The target was a bacterial DUF4258 domain-containing protein.

Target sequence: MRHKWLPATLAGIRELAAQRKVRFTPKALQALAALDLGLDQEDACGVLLDLAPGDLVKRRVSRKTGEWMYVFEPTVAGTVIYVKMVLRDDCVVISFHDEGGEGDESD

Starting nanobody, numbered sequentially along the chain: EVQLVESGGGQVETGGSLRLSCQASGSISDLNQLAWFRQRPGKEREFVATIIKALDMTTYGSSVKGRFTISRDNAKSTVYLQMNSLKPEDTAVYYCYAQKGKVISWGQGTQVTVSS

Computed backbone of the complex, before any changes:
Amino acid sequence: MRHKWLPATLAGIRELAAQRKVRFTPKALQALAALDLGLDQEDACGVLLDLAPGDLVKRRVSRKTGEWMYVFEPTVAGTVIYVKMVLRDDCVVISFHDEGGEGDESD
Amino acid sequence: EVQLVESGGGQVETGGSLRLSCQASGSISDLNQLAWFRQRPGKEREFVATIIKALDMTTYGSSVKGRFTISRDNAKSTVYLQMNSLKPEDTAVYYCYAQKGKVISWGQGTQVTVSS
């Protein structure tokens, strides 16, 4: 609603998730497992498909790569999940953890 | 927002089975997530199982995976939890959960007691 870029970005995320073109960094995969929600990487595609505009926290340019990083905080089974990703030919999930999760999330 | 009413709780012996039902006040087909939680004596409420609308996929907490099954019947606006191979540590109040967007609805809970 406030961000004209967001509808297209969400559509892109959903398209990649629907095609199962989603991968997790090793750190994000460990954090996903630690949630004890029984989600594997394929199940997390369902979380990405359900992202809504109200889940947006921010986007920032990565200092390392110059790419846009997108941060969302969807609620999954009552838990607010910090999700950070970059969009390439696939969706690369860099963070997927609860509010007390590992790693300070900066650029 | 939907109202949720659980039923089907009770007492059962170790190794037994029980099926919980959760009746919603309106359609559940549009909800993003449907779930069961439980609160064991002296413990915090914990995740048991969920259906995520996208991909119609189900996930389970590690302590119940392989023994419990969440399902739904959209025509009856009902969510189920089939609990098999029950253990004393499954004794808890079980709560139904529904989510649409940022709006979360909880049921009142139903007691399940698993005897040795």

Binding was never measured; all structures and outcomes described here were computed predictions.

The first step, Thr59→Val in the binder's CDR2, was predicted to bind far more weakly than the starting template. Threonine had hydrogen-bonded to the backbone of target Leu37 and rested against Gly38 and Leu39, whereas the variant could not be placed reliably. Valine has nearly the same shape but no hydroxyl, which suggested that the hydrogen bond mattered.

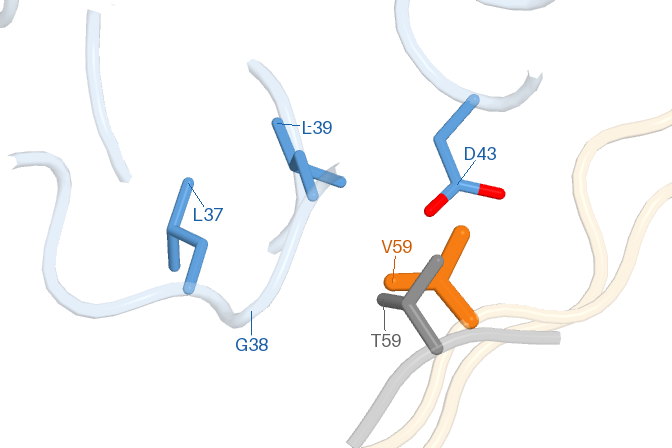
Thr59→Val beside target Leu37, Gly38 and Leu39, with the old side chain gray, the new one orange and target residues blue. The close-ups each come from a single predicted structure, whose polar contacts are dashed; the discussion ignores those that don't recur across predictions.

For Gln33→Glu + Ala54→Ser, the computed verdict was much worse binding. Binder Gln33, in CDR1, had hydrogen-bonded to the backbone of target Thr75 and Ala77, while binder Ala54, in CDR2, lay against target Gly46 and Leu49. No dependable complex emerged. Losing the amide donor or adding polarity beside a leucine could have been responsible, but the changes were not separated.

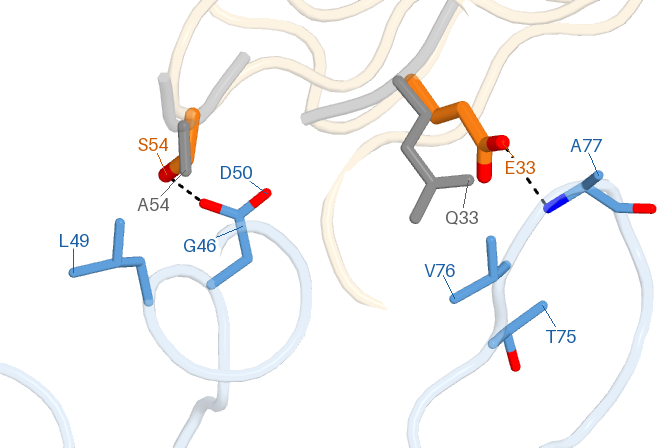
Gln33→Glu + Ala54→Ser with target Gly46, Leu49, Thr75 and Ala77.

The prediction for Leu55→Glu in CDR2 was a large loss. Leucine had covered target Arg20, Cys45, Gly46 and Leu49, and the variant had no convincing binding mode. Although glutamate might have paired with the arginine, this mostly nonpolar patch apparently did not suit a charge.

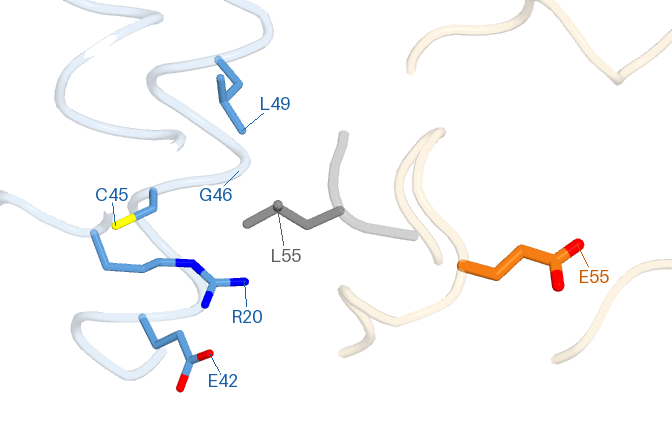
Leu55→Glu, overlaid on the template's pose, near target Arg20, Cys45, Gly46 and Leu49.

The Thr59→Tyr variant was expected to bind far less well than the template. Its position on the target was uncertain. Tyrosine retains a hydroxyl, but at the end of a bulky ring, probably too far out to reproduce threonine's bond to target Leu37.

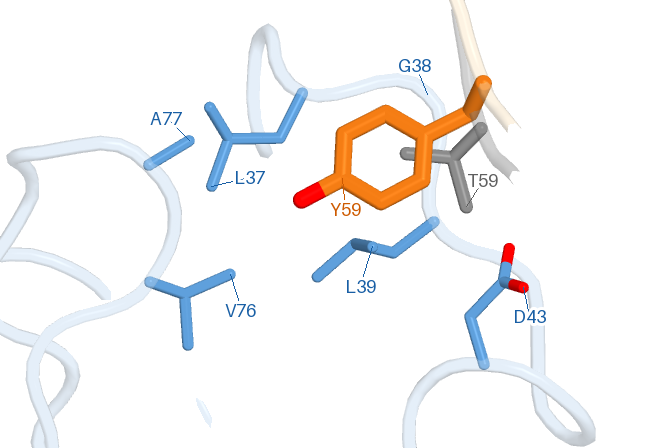
Thr59→Tyr with target Leu37, Gly38, Leu39 and Asp43.

With Met57→Arg in CDR2, modelled binding improved greatly. Methionine had merely leaned on target Asp43; arginine formed salt bridges with Asp40 and Asp43 and lay along Glu42. A positive charge facing this acidic cluster was the likely benefit. Elsewhere, binder Ile52 gained contact with target Gly46, and binder Ser62 lost a backbone hydrogen bond to target Asp36. This variant became the template.

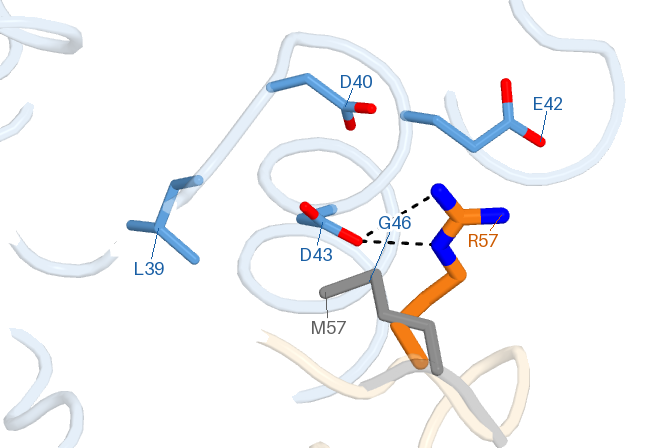
Met57→Arg facing target Asp40, Glu42 and Asp43.

The computed call for Arg57→Glu + Thr58→Ile was a large loss. Binder Thr58 had only grazed target Asp43, whereas Arg57 supplied the new salt bridges, and the variant could not be positioned with confidence. Repulsion between glutamate and the acidic cluster was a plausible cause, though a cost from isoleucine could not be excluded.

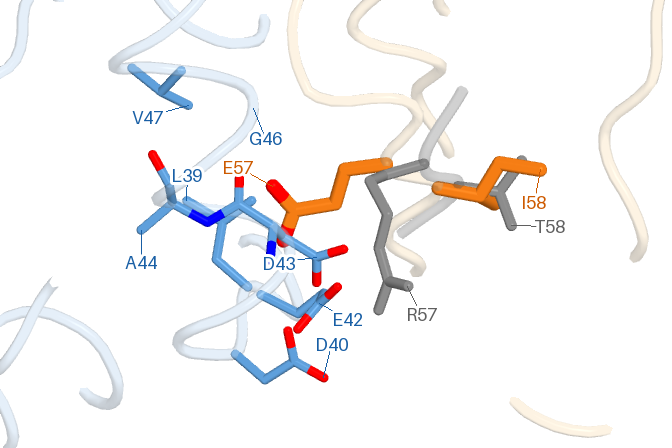
Arg57→Glu + Thr58→Ile, overlaid on the template's pose, near target Asp40, Glu42 and Asp43.

Tyr97→Arg in CDR3 was predicted to weaken binding sharply. Tyrosine had lain against target Ala77 and Gly78 and hydrogen-bonded to the latter's backbone. Arginine gave no trustworthy arrangement, perhaps because this uncharged stretch of loop offered its charge no counterpart.

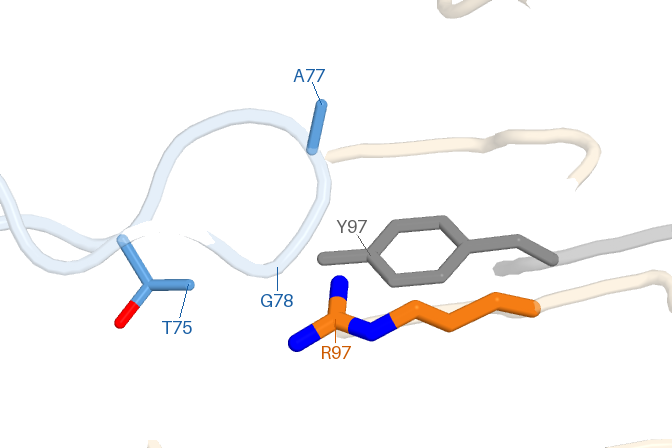
Tyr97→Arg beside target Thr75, Ala77 and Gly78.

For Tyr97→Met, the modelled verdict was worse binding. Methionine kept the contact with target Ala77 but lost both the packing and the hydrogen bond at Gly78. A nonpolar chain thus seemed to replace part of tyrosine's contribution, at less cost than arginine.

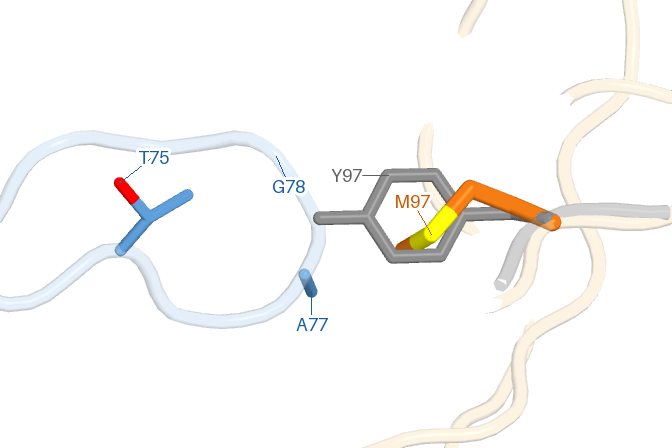
Tyr97→Met beside target Thr75, Ala77 and Gly78.

The prediction for Asn32→Thr in CDR1 was a gain. Asparagine had scarcely reached target Asp50, whereas threonine settled against it, possibly because its compact, branched side chain fitted the space better. The change joined Arg57 in the template.

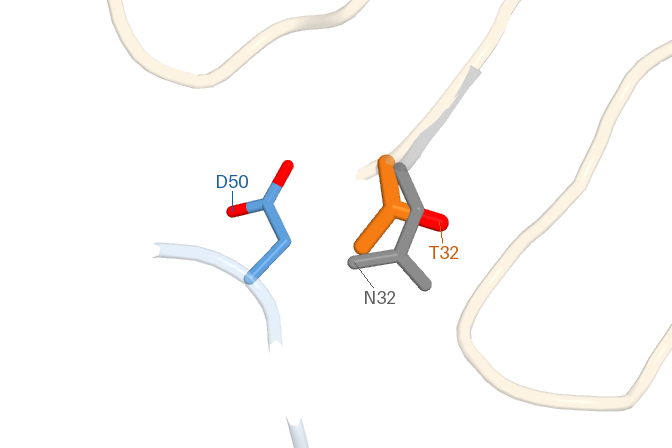
Asn32→Thr next to target Asp50.

The Ile52→Leu variant, changed in CDR2, was expected to bind more weakly than this template. Isoleucine had sat against target Gly46, but leucine only brushed Leu39, Asp43 and Val76. Since these side chains are isomers, the position of the branch probably determined the fit against the target helix.

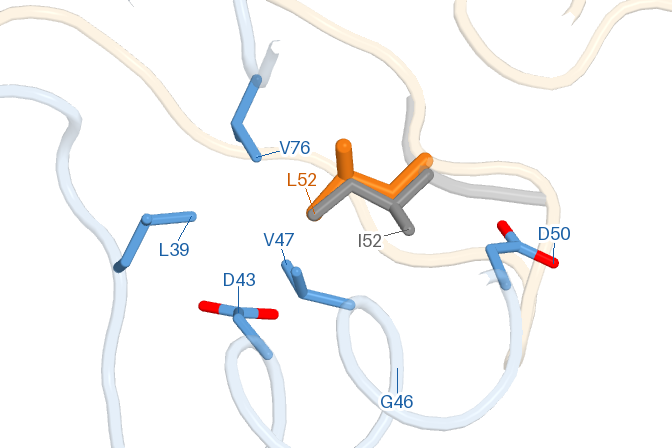
Ile52→Leu among target Leu39, Asp43, Gly46 and Val76.

With Ile104→Leu in CDR3, computed binding worsened. Both side chains made only marginal contact with target Thr75, so the contacts did not explain the result.

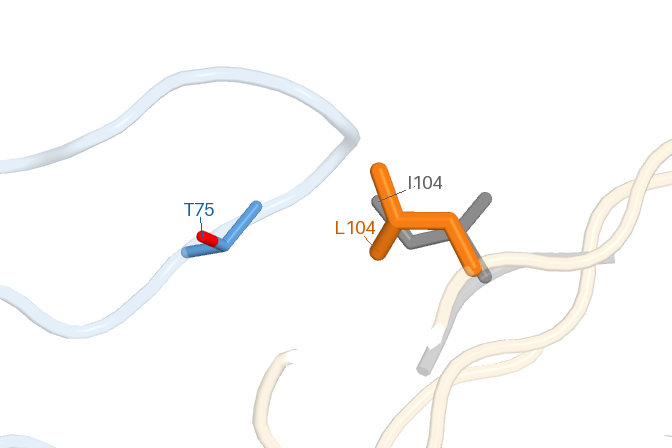
Ile104→Leu near target Thr75.

The modelled call for Lys53→Ser + Lys102→Arg was a loss. Binder position 53, in CDR2, hardly met target Asp50 before or after. In CDR3, position 102 exchanged a hydrogen bond to the backbone of target Gly54 for a salt bridge with Asp55, while binder Ile52 gained contact with target Asp43. A new salt bridge was therefore no guarantee of improvement, and neither change could be blamed alone.

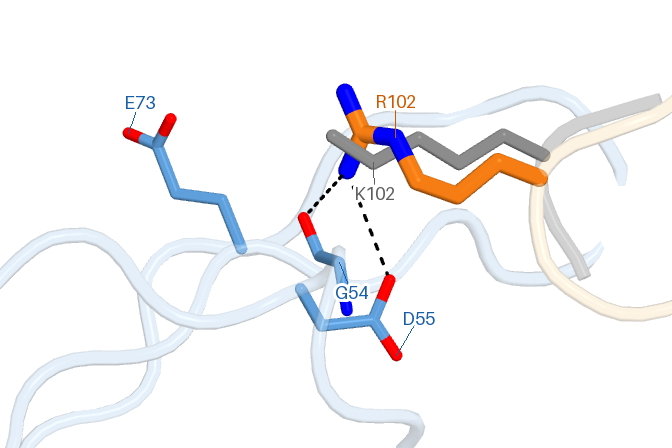
Lys102→Arg with target Gly54, Asp55 and Glu73.

Leu55→Ser was predicted to give much weaker binding than the template. Where leucine had spanned target Arg20, Cys45, Gly46 and Leu49, serine only skimmed Gly46. Binder Thr32 and Ala54 also lost their respective contacts with target Asp50 and Gly46, although binder Ile52 reached target Asp43. A small polar residue apparently left the patch uncovered and unsettled nearby packing.

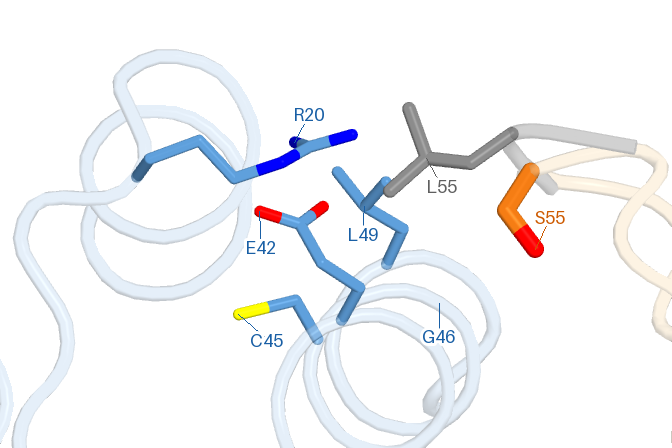
Leu55→Ser with target Arg20, Cys45, Gly46 and Leu49.

Thr59→Tyr was then tried on the current template, and the computed verdict was far worse binding. Threonine had bonded to target Leu37 while fitting against Gly38, Leu39 and Asp43. Tyrosine again yielded no reliable complex, so the changes at binder positions 32 and 57 had not made the ring acceptable.

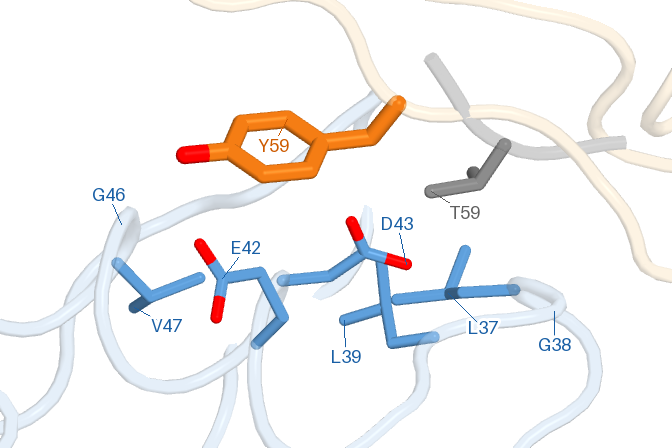
Thr59→Tyr among target Leu37, Gly38, Leu39, Glu42 and Asp43.

The prediction for Thr59→Asp was a large loss. No clear binding mode was found. Aspartate is small and polar, but it cannot ordinarily donate a hydrogen bond to the backbone of target Leu37, and its charge was probably unwelcome near target Asp40 and Asp43.

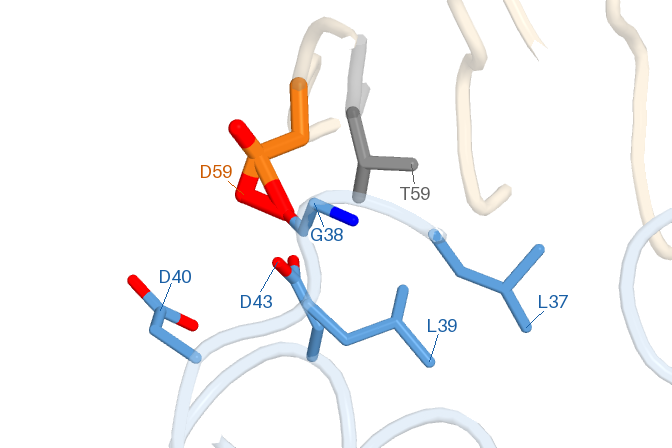
Thr59→Asp with target Leu37, Asp40 and Asp43.

The Thr50→Val + Leu55→Val variant was expected to bind more strongly than the template. Within CDR2, Val50 pressed against target Ala77, which threonine had hardly reached, while Val55 kept only target Gly46 among leucine's partners. Binder Ile52 also gained contact with target Asp43. Better nonpolar packing at position 50 may have offset the smaller footprint at 55, but neither change was tested alone. Both were carried forward.

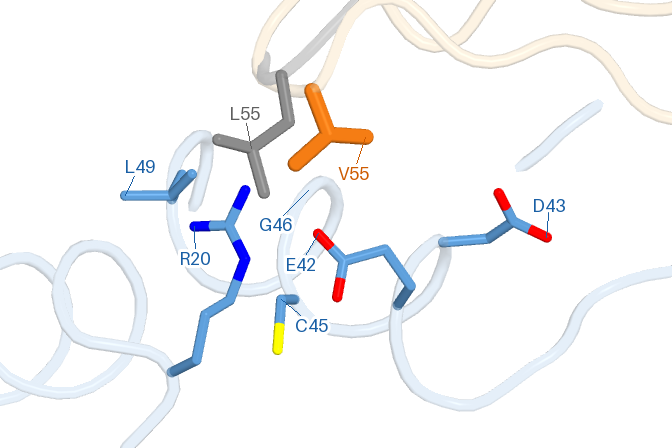
Leu55→Val with target Arg20, Cys45, Gly46 and Leu49.

With Thr59→Ile, modelled binding worsened greatly. Isoleucine preserved the packing against target Gly38, Leu39 and Asp43 but lacked the hydrogen bond to Leu37, and binder Tyr97 lost its bond to target Gly78. Together with valine, tyrosine and aspartate, this suggested that the position needed a hydroxyl held close to the main chain.

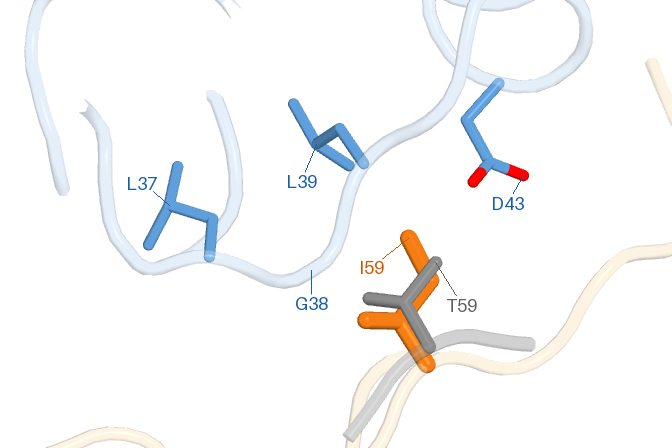
Thr59→Ile against target Leu37, Gly38, Leu39 and Asp43.

The computed call for Thr32→Phe was a loss. Both residues rested on target Asp50, so the contacts gave no clear reason, though a large hydrophobic ring may have been a poor neighbor for a carboxylate.

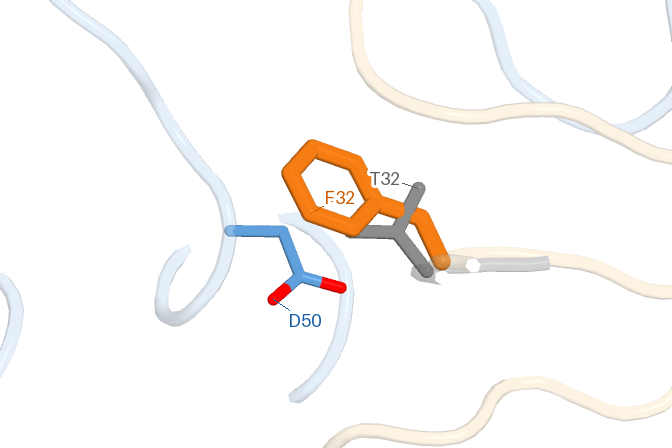
Thr32→Phe next to target Asp50.

The Lys102→Asn variant was predicted to bind about as well as the template. In that template, lysine formed a salt bridge with target Asp55 and a hydrogen bond to the backbone of Glu73; asparagine made no persistent contact. Those interactions seemed to add little overall, as can happen when water competes for charged groups. Lysine was retained.

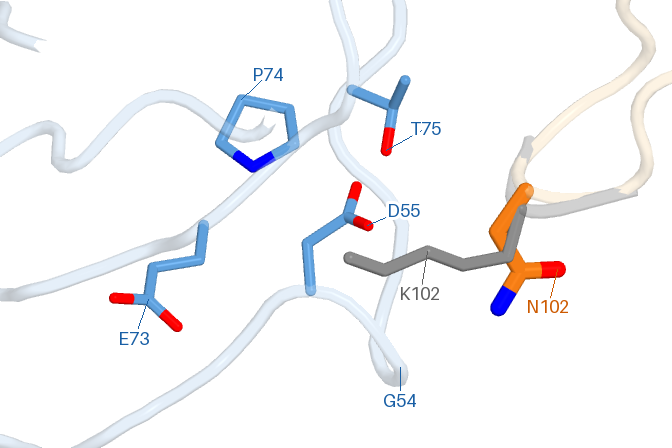
Lys102→Asn near target Gly54, Asp55 and Glu73.

The best design carried Asn32→Thr + Thr50→Val + Leu55→Val + Met57→Arg. It was predicted to bind far better than the starting nanobody, and its interface was modelled with confidence.

Final sequence: EVQLVESGGGQVETGGSLRLSCQASGSISDLTQLAWFRQRPGKEREFVAVIIKAVDRTTYGSSVKGRFTISRDNAKSTVYLQMNSLKPEDTAVYYCYAQKGKVISWGQGTQVTVSS

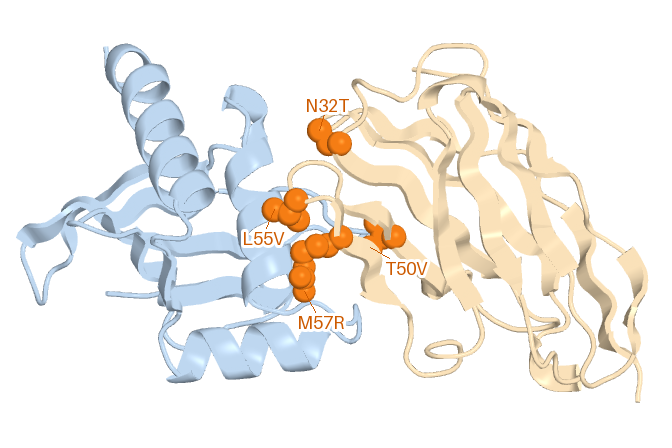
The final complex, with the target pale blue, the binder pale orange and side chains that differ from the start as orange spheres.

Against this target, the predictions favored arginine at binder position 57, facing the acidic cluster of target Asp40, Glu42 and Asp43. They also favored precisely placed hydrogen bonds to the target's loop backbone, from binder Thr59 to Leu37 and from binder Tyr97 to Gly78. Binder Gln33 and Gln99 bonded to the backbone around target Thr75, although their individual worth was not established.

Around these polar contacts, the preferred binder surface was largely nonpolar: Phe37, Phe47 and Val50 at target Ala77, and Ile52, Ala54 and Val55 over the helix at target Gly46. Compact threonine suited binder position 32, while the charge at 102 appeared dispensable. The predictions argued against acidic residues facing the acidic cluster, polar or charged residues at 55, leucine at 52 or 104, a bulky ring at 32, and every replacement tried for Thr59 or Tyr97.